The target is a polymerase beta nucleotidyltransferase domain-containing protein from Spirochaetota.

Target sequence: MEVEPDGIATMRSFIQRKRREELAKRKENLAKAREDFRLIVDLIIKDFDPDKIYQWGSLVEGSTFQDISDIDVAVAGIIDAERFFRLYGMAQKLTRFPLHIVQLETIHPSYANDIITKGVVIYERPLR

Starting binder: DLEAFYRLYQAVAPSPEFRRFYRQFWYLNADDGDDGDDEDRRRRSVARLLAFLLRFLARVRRQ

The predicted pose of the binder on its target:
Amino acid sequence: MEVEPDGIATMRSFIQRKRREELAKRKENLAKAREDFRLIVDLIIKDFDPDKIYQWGSLVEGSTFQDISDIDVAVAGIIDAERFFRLYGMAQKLTRFPLHIVQLETIHPSYANDIITKGVVIYERPLR
Amino acid sequence: DLEAFYRLYQAVAPSPEFRRFYRQFWYLNADDGDDGDDEDRRRRSVARLLAFLLRFLARVRRQ
């Protein structure tokens, strides 16, 4: 028996489709952000030889797929202003997402400590 | 002065307030982004950061 759509069934189908579309878009954005993050990390390591790189911010502080909205990177060992902004500019061209890069030795120690304790170590220069 | 700008940026950049403002500004001006050549892109990125910082500081003063 085929049931003709009514107002409630049509509304339910529309809401379900919109949710499915939103979830797919969030997954696509997450995949793009993760790829961009990896490309940015690779660039920083290769071209700037940092001491450390941390992932921080919303991706670490309990963010879900629903909350991915920007890329947060913290670097150690890039103290020179010119080098930092060259790094930032090169990294920004690798992503369409908002990019936040901070330099651990230069930001306020309270923020640096939060990043070191709550963040995820992505890269650390090998011991020598 | 690049060093002064650098220090001001690093003083503000990790704060939750600046990060929220930056994200909102970014999405409101997403179509304004130009992906020209690499050199132009780097210079525009620094200019955009300065503009963000100045707008953020003006907003904080009002509040």

All structures and outcomes here come from a structure prediction model, and none has been tested experimentally.

What do F5V and A13F do together? In the binder's first helix, F5 rests against target F85, while A13 only grazes target V102. Computed binding goes down sharply, and the mutant has no reliable pose. Shrinking one side chain may loosen the fit and enlarging the other may crowd it, but their effects are not separated here.

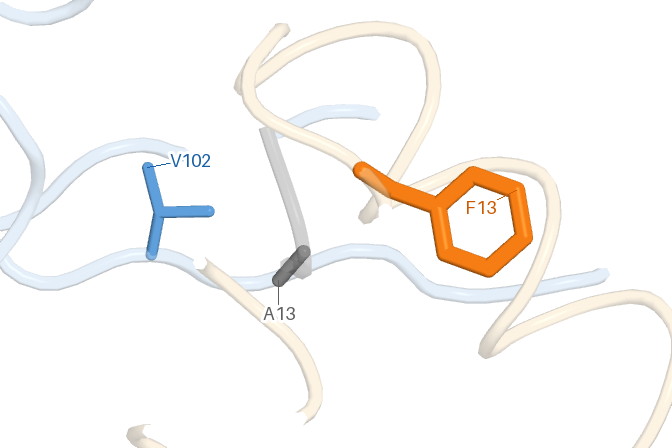
A13F near target V102, overlaid on the earlier design's pose, with the old side chain gray, the new one orange and the target blue. The close-ups each come from a single predicted structure, whose polar contacts are dashed; the text goes by what most predictions agree on, which may be fewer bonds.

How does the second helix respond to R19H and R23T? Binder R19 lies against target W56 and H100 and forms a salt bridge with D72, while binder R23 pairs with target D70. Predicted affinity falls steeply, with no dependable placement of the binder. Removing two positive charges beside these aspartates is a plausible cause.

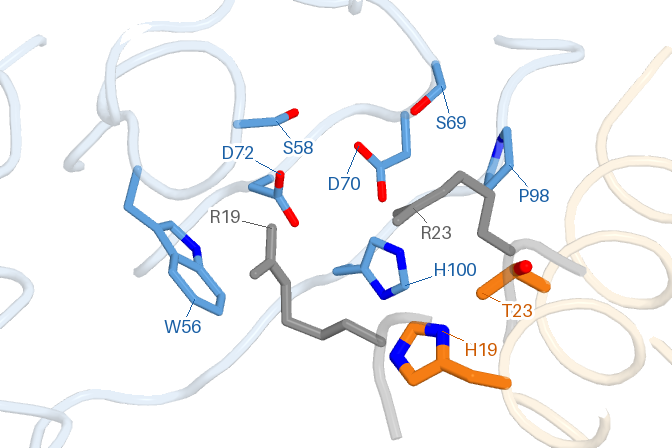
R19H and R23T overlaid on the earlier pose, with target W56, D70, D72 and H100.

What about D38Y and R42T in the third helix? Binder D38 makes a salt bridge with target K93, and binder R42 touches target R86 and G89. This mutant comes out ahead in the prediction and becomes the current lead. Y38 meets target M90 and K93, with a backbone hydrogen bond to the latter, and T42 stays against G89. Added packing or less positive charge near these basic target residues could explain the gain.

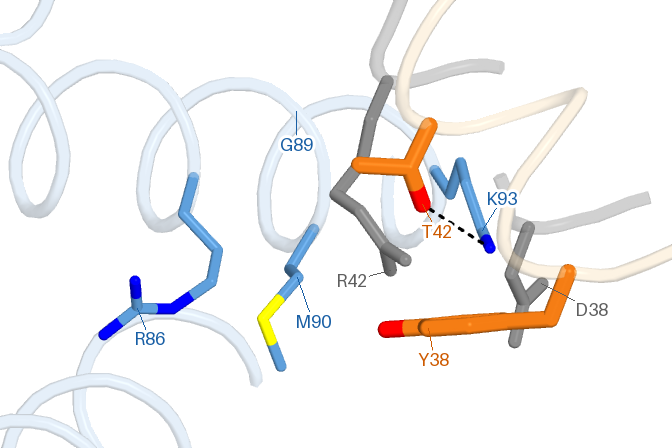
D38Y and R42T with target R86, G89, M90 and K93.

Suppose the binder takes R19F and R41Q? R19 now bridges both target D70 and D72, while R41 sits against the like-charged target K93. The pair is predicted to destabilize the complex severely, leaving its geometry uncertain. Any relief from repulsion at K93 may be outweighed by the lost salt bridges.

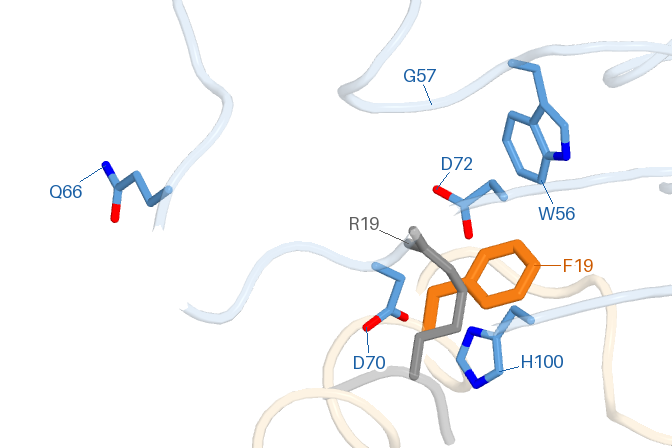
R19F with target W56, D70, D72 and H100.

What follows from S15F and R19L? Binder S15, in the loop after the first helix, brushes target Y111, and R19 has its contacts with target W56, H100 and both aspartates. The mutant comes out far behind in the prediction, without a trustworthy pose. Leucine cannot pair with an acid, though the bulky F15 may share the blame.

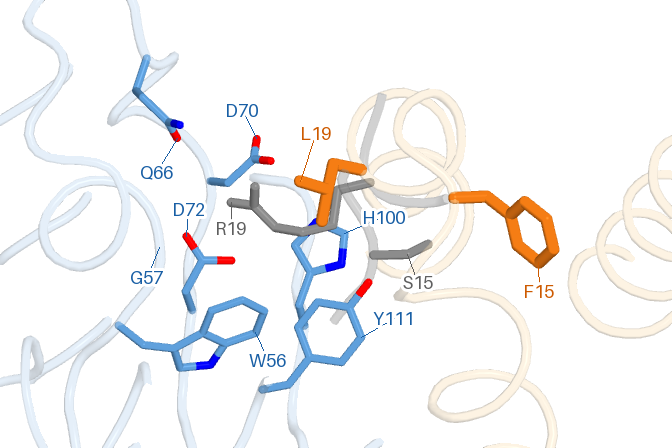
S15F and R19L overlaid on the earlier pose, with target W56, D70, D72 and Y111.

What if proline moves one position, through A13P and P14T? Binder A13 scarcely reaches target W56 and V102, whereas P14 nestles against target V102, I107 and Y111. Computed binding goes down a long way, and no clear pose emerges. Proline could distort the helix end, and threonine may suit the hydrophobic patch less well.

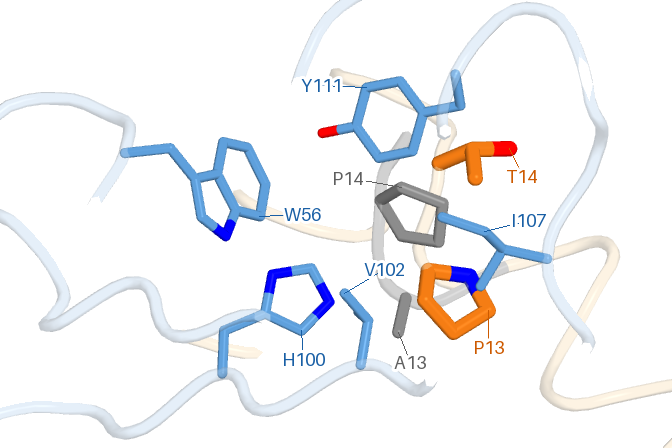
A13P and P14T with target W56, V102, I107 and Y111.

What is the effect of Y22F? Binder Y22 hydrogen-bonds to target Y88 and lies against P98 and H100. Predicted affinity is essentially unchanged, so the current lead stays. F22 loses the hydrogen bond but keeps both packing partners, suggesting that the hydroxyl is dispensable.

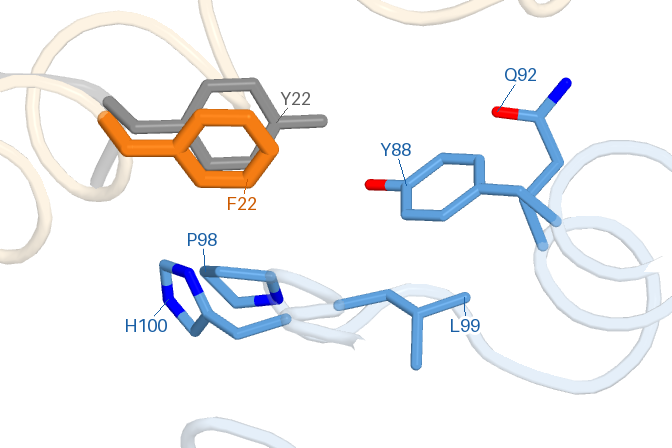
Y22F with target Y88, P98 and H100.

How does F5V fare alone? Binder F5 has a single partner, target F85. Predicted affinity falls. V5 still reaches F85, but presumably covers less of its ring, and binder P14, Y38 and T42 each lose a contact. The drop is milder than with A13F alongside, hinting that F13 added harm, although the current lead has changed since then.

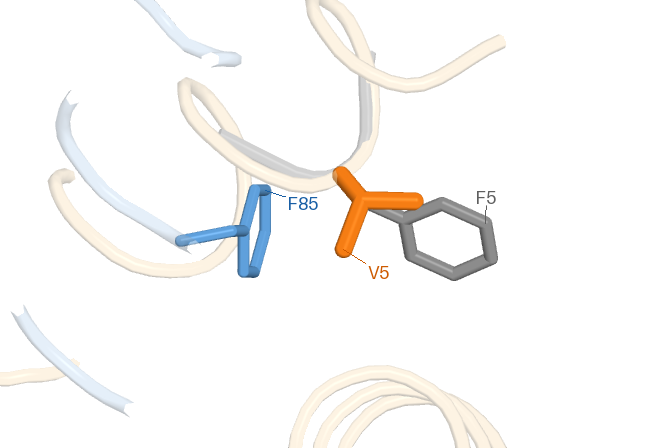
F5V with target F85.

What does T42E do? Binder T42 touches only target G89. The change is predicted to stabilize the complex, and this mutant becomes the current lead. E42 retains G89, extends to target M90 and K93, and forms a salt bridge with that lysine. Its length and negative charge both appear to suit a site first occupied by arginine.

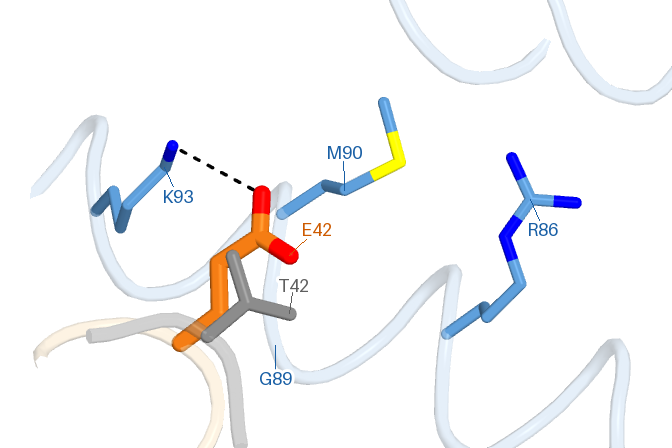
T42E with target R86, G89, M90 and K93.

Back in the first helix, what comes of Y6N? Binder Y6 lies among target A81, F84, F85 and T106, hydrogen-bonding to the threonine. Computed binding goes down. N6 keeps A81 and F85 and finds a hydrogen bond to target Q103, but loses F84 and T106. It may be too short to fill this site.

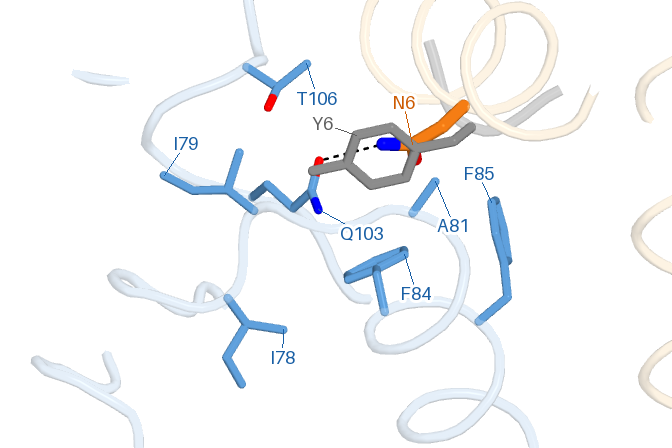
Y6N with target A81, F84, F85, Q103 and T106.

Where do P14M and R19L leave the design? Binder P14 covers target V102, I107 and Y111, while R19 touches target W56 and H100 and pairs with D72. Predicted affinity falls heavily. M14 adds target W56 and I115 to proline's partners, and L19 keeps its packing without the salt bridge. The extra hydrophobic contact apparently cannot offset the loss of charge, of loop rigidity, or of both.

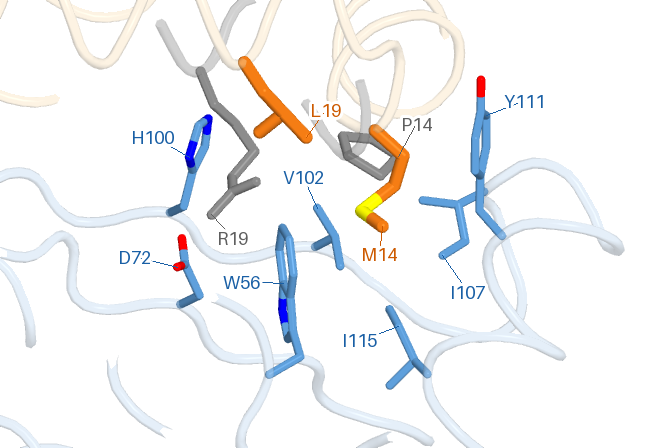
P14M and R19L with target W56, D72, V102, I107, Y111 and I115.

How does Y6E compare? Binder Y6 again starts against target A81, F84, F85 and T106. The mutant comes out about level in the prediction and is not kept. Like N6, E6 trades T106 for a hydrogen bond to target Q103, but it also retains F84. Reaching F84 may therefore matter more than having an aromatic ring.

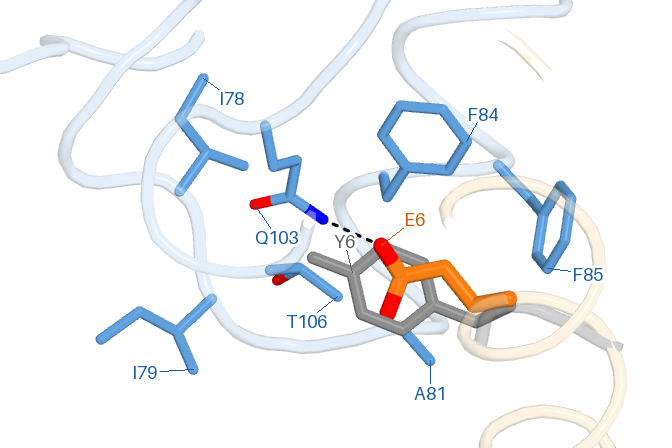
Y6E with target A81, F84, F85, Q103 and T106.

What happens with W26H and Y38D? Binder W26 contacts target Q92, R96, F97 and P98 and hydrogen-bonds to the R96 backbone, while binder Y38 touches and hydrogen-bonds to target K93. Computed binding goes up, and both changes enter the current lead. H26 preserves the backbone bond and the packing on F97 and P98. D38 restores the original salt bridge, giving K93 two acidic partners. That pairing may help, but neither change is tested alone.

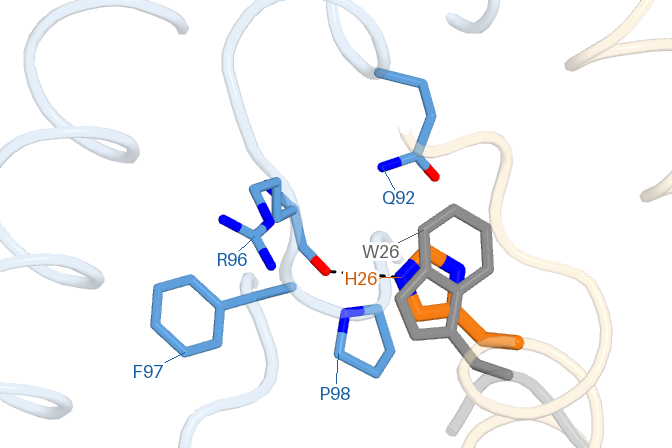
W26H with target Q92, R96, F97 and P98.

What difference does S45N make? Binder S45, in the third helix, sits against target Q92. Predicted affinity holds about steady, and serine stays. N45 keeps Q92 and adds a hydrogen bond to the target G89 backbone, while binder Q10 loses one to target I101. The gains and losses may simply cancel.

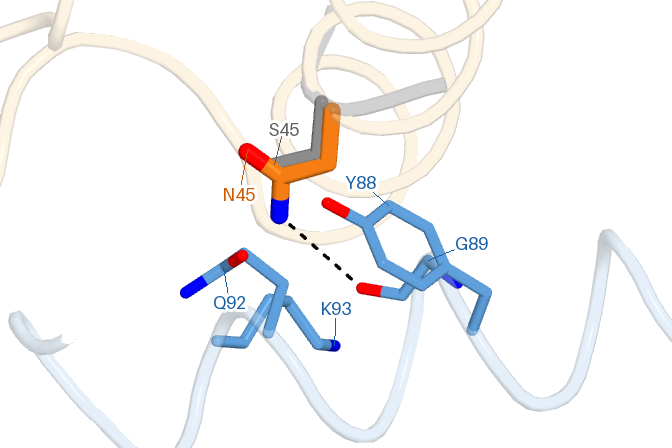
S45N with target Y88, G89, Q92 and K93.

How does F18G play out? Binder F18, in the second helix, makes only glancing contact with target H100. The change is predicted to destabilize the complex. G18 has no consistent target partner, and binder P14, R19 and R23 each lose a contact. Glycine favors helices poorly, so it may unsettle the segment that positions these residues.

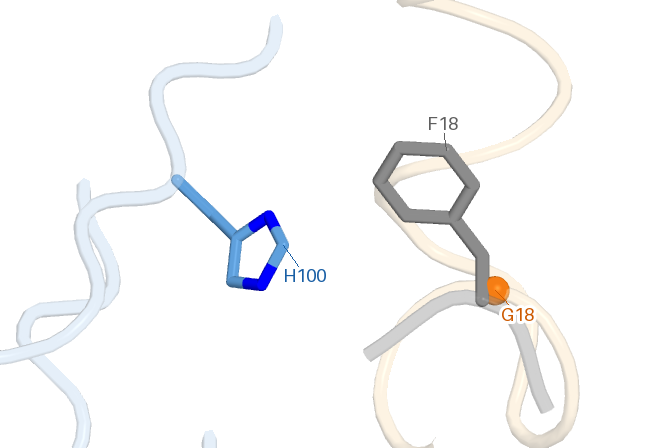
F18G with target H100.

What results from combining P14G and Y22F? Binder P14 rests on target V102, I107 and Y111, and Y22 meets target Y88, P98 and H100. The mutant finishes far behind in the prediction, with no credible pose. Since Y22F was neutral in an earlier lead, suspicion falls on G14, which removes a packing side chain and loosens the loop.

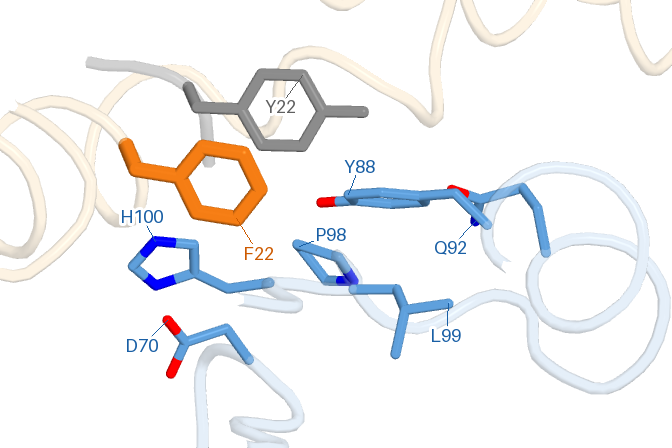
Y22F with target Y88, P98 and H100.

The best design overall is the lead that acquired W26H and Y38D. With position 38 back at aspartate, it differs from the start only by W26H and R42E, yet it comes out far ahead in the prediction, with a confidently modelled interface.

Final binder: DLEAFYRLYQAVAPSPEFRRFYRQFHYLNADDGDDGDDEDRERRSVARLLAFLLRFLARVRRQ

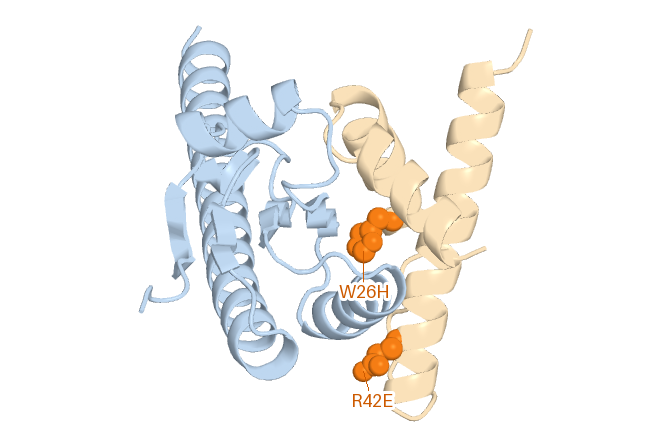
The final complex, with the target pale blue, the binder pale orange and side chains that differ from the start as orange spheres.

The predictions favor a binder that covers the target's hydrophobic patches and complements its charges. Target F84 and F85 call for phenylalanine at binder position 5 and enough reach at position 6, where tyrosine or glutamate serves. Binder Q10 supplies hydrogen bonds to the backbone of target I101 and Q103. Around target P98, either tyrosine or phenylalanine suits position 22, and histidine fits at 26. Target K93 favors acidic partners, most clearly glutamate at 42, accompanied by aspartate at 38.

Binder P14, against target V102, I107 and Y111, is best retained, as are R19 and R23 near the target's acidic D70 and D72. Every mutant replacing any of these three falls far behind in the prediction, although each carries two changes, and the final model shows R19 packing on target W56 and H100 without its salt bridge. The predictions also argue against valine at 5, asparagine at 6 and glycine at 18, and against assuming that an added contact means a better binder.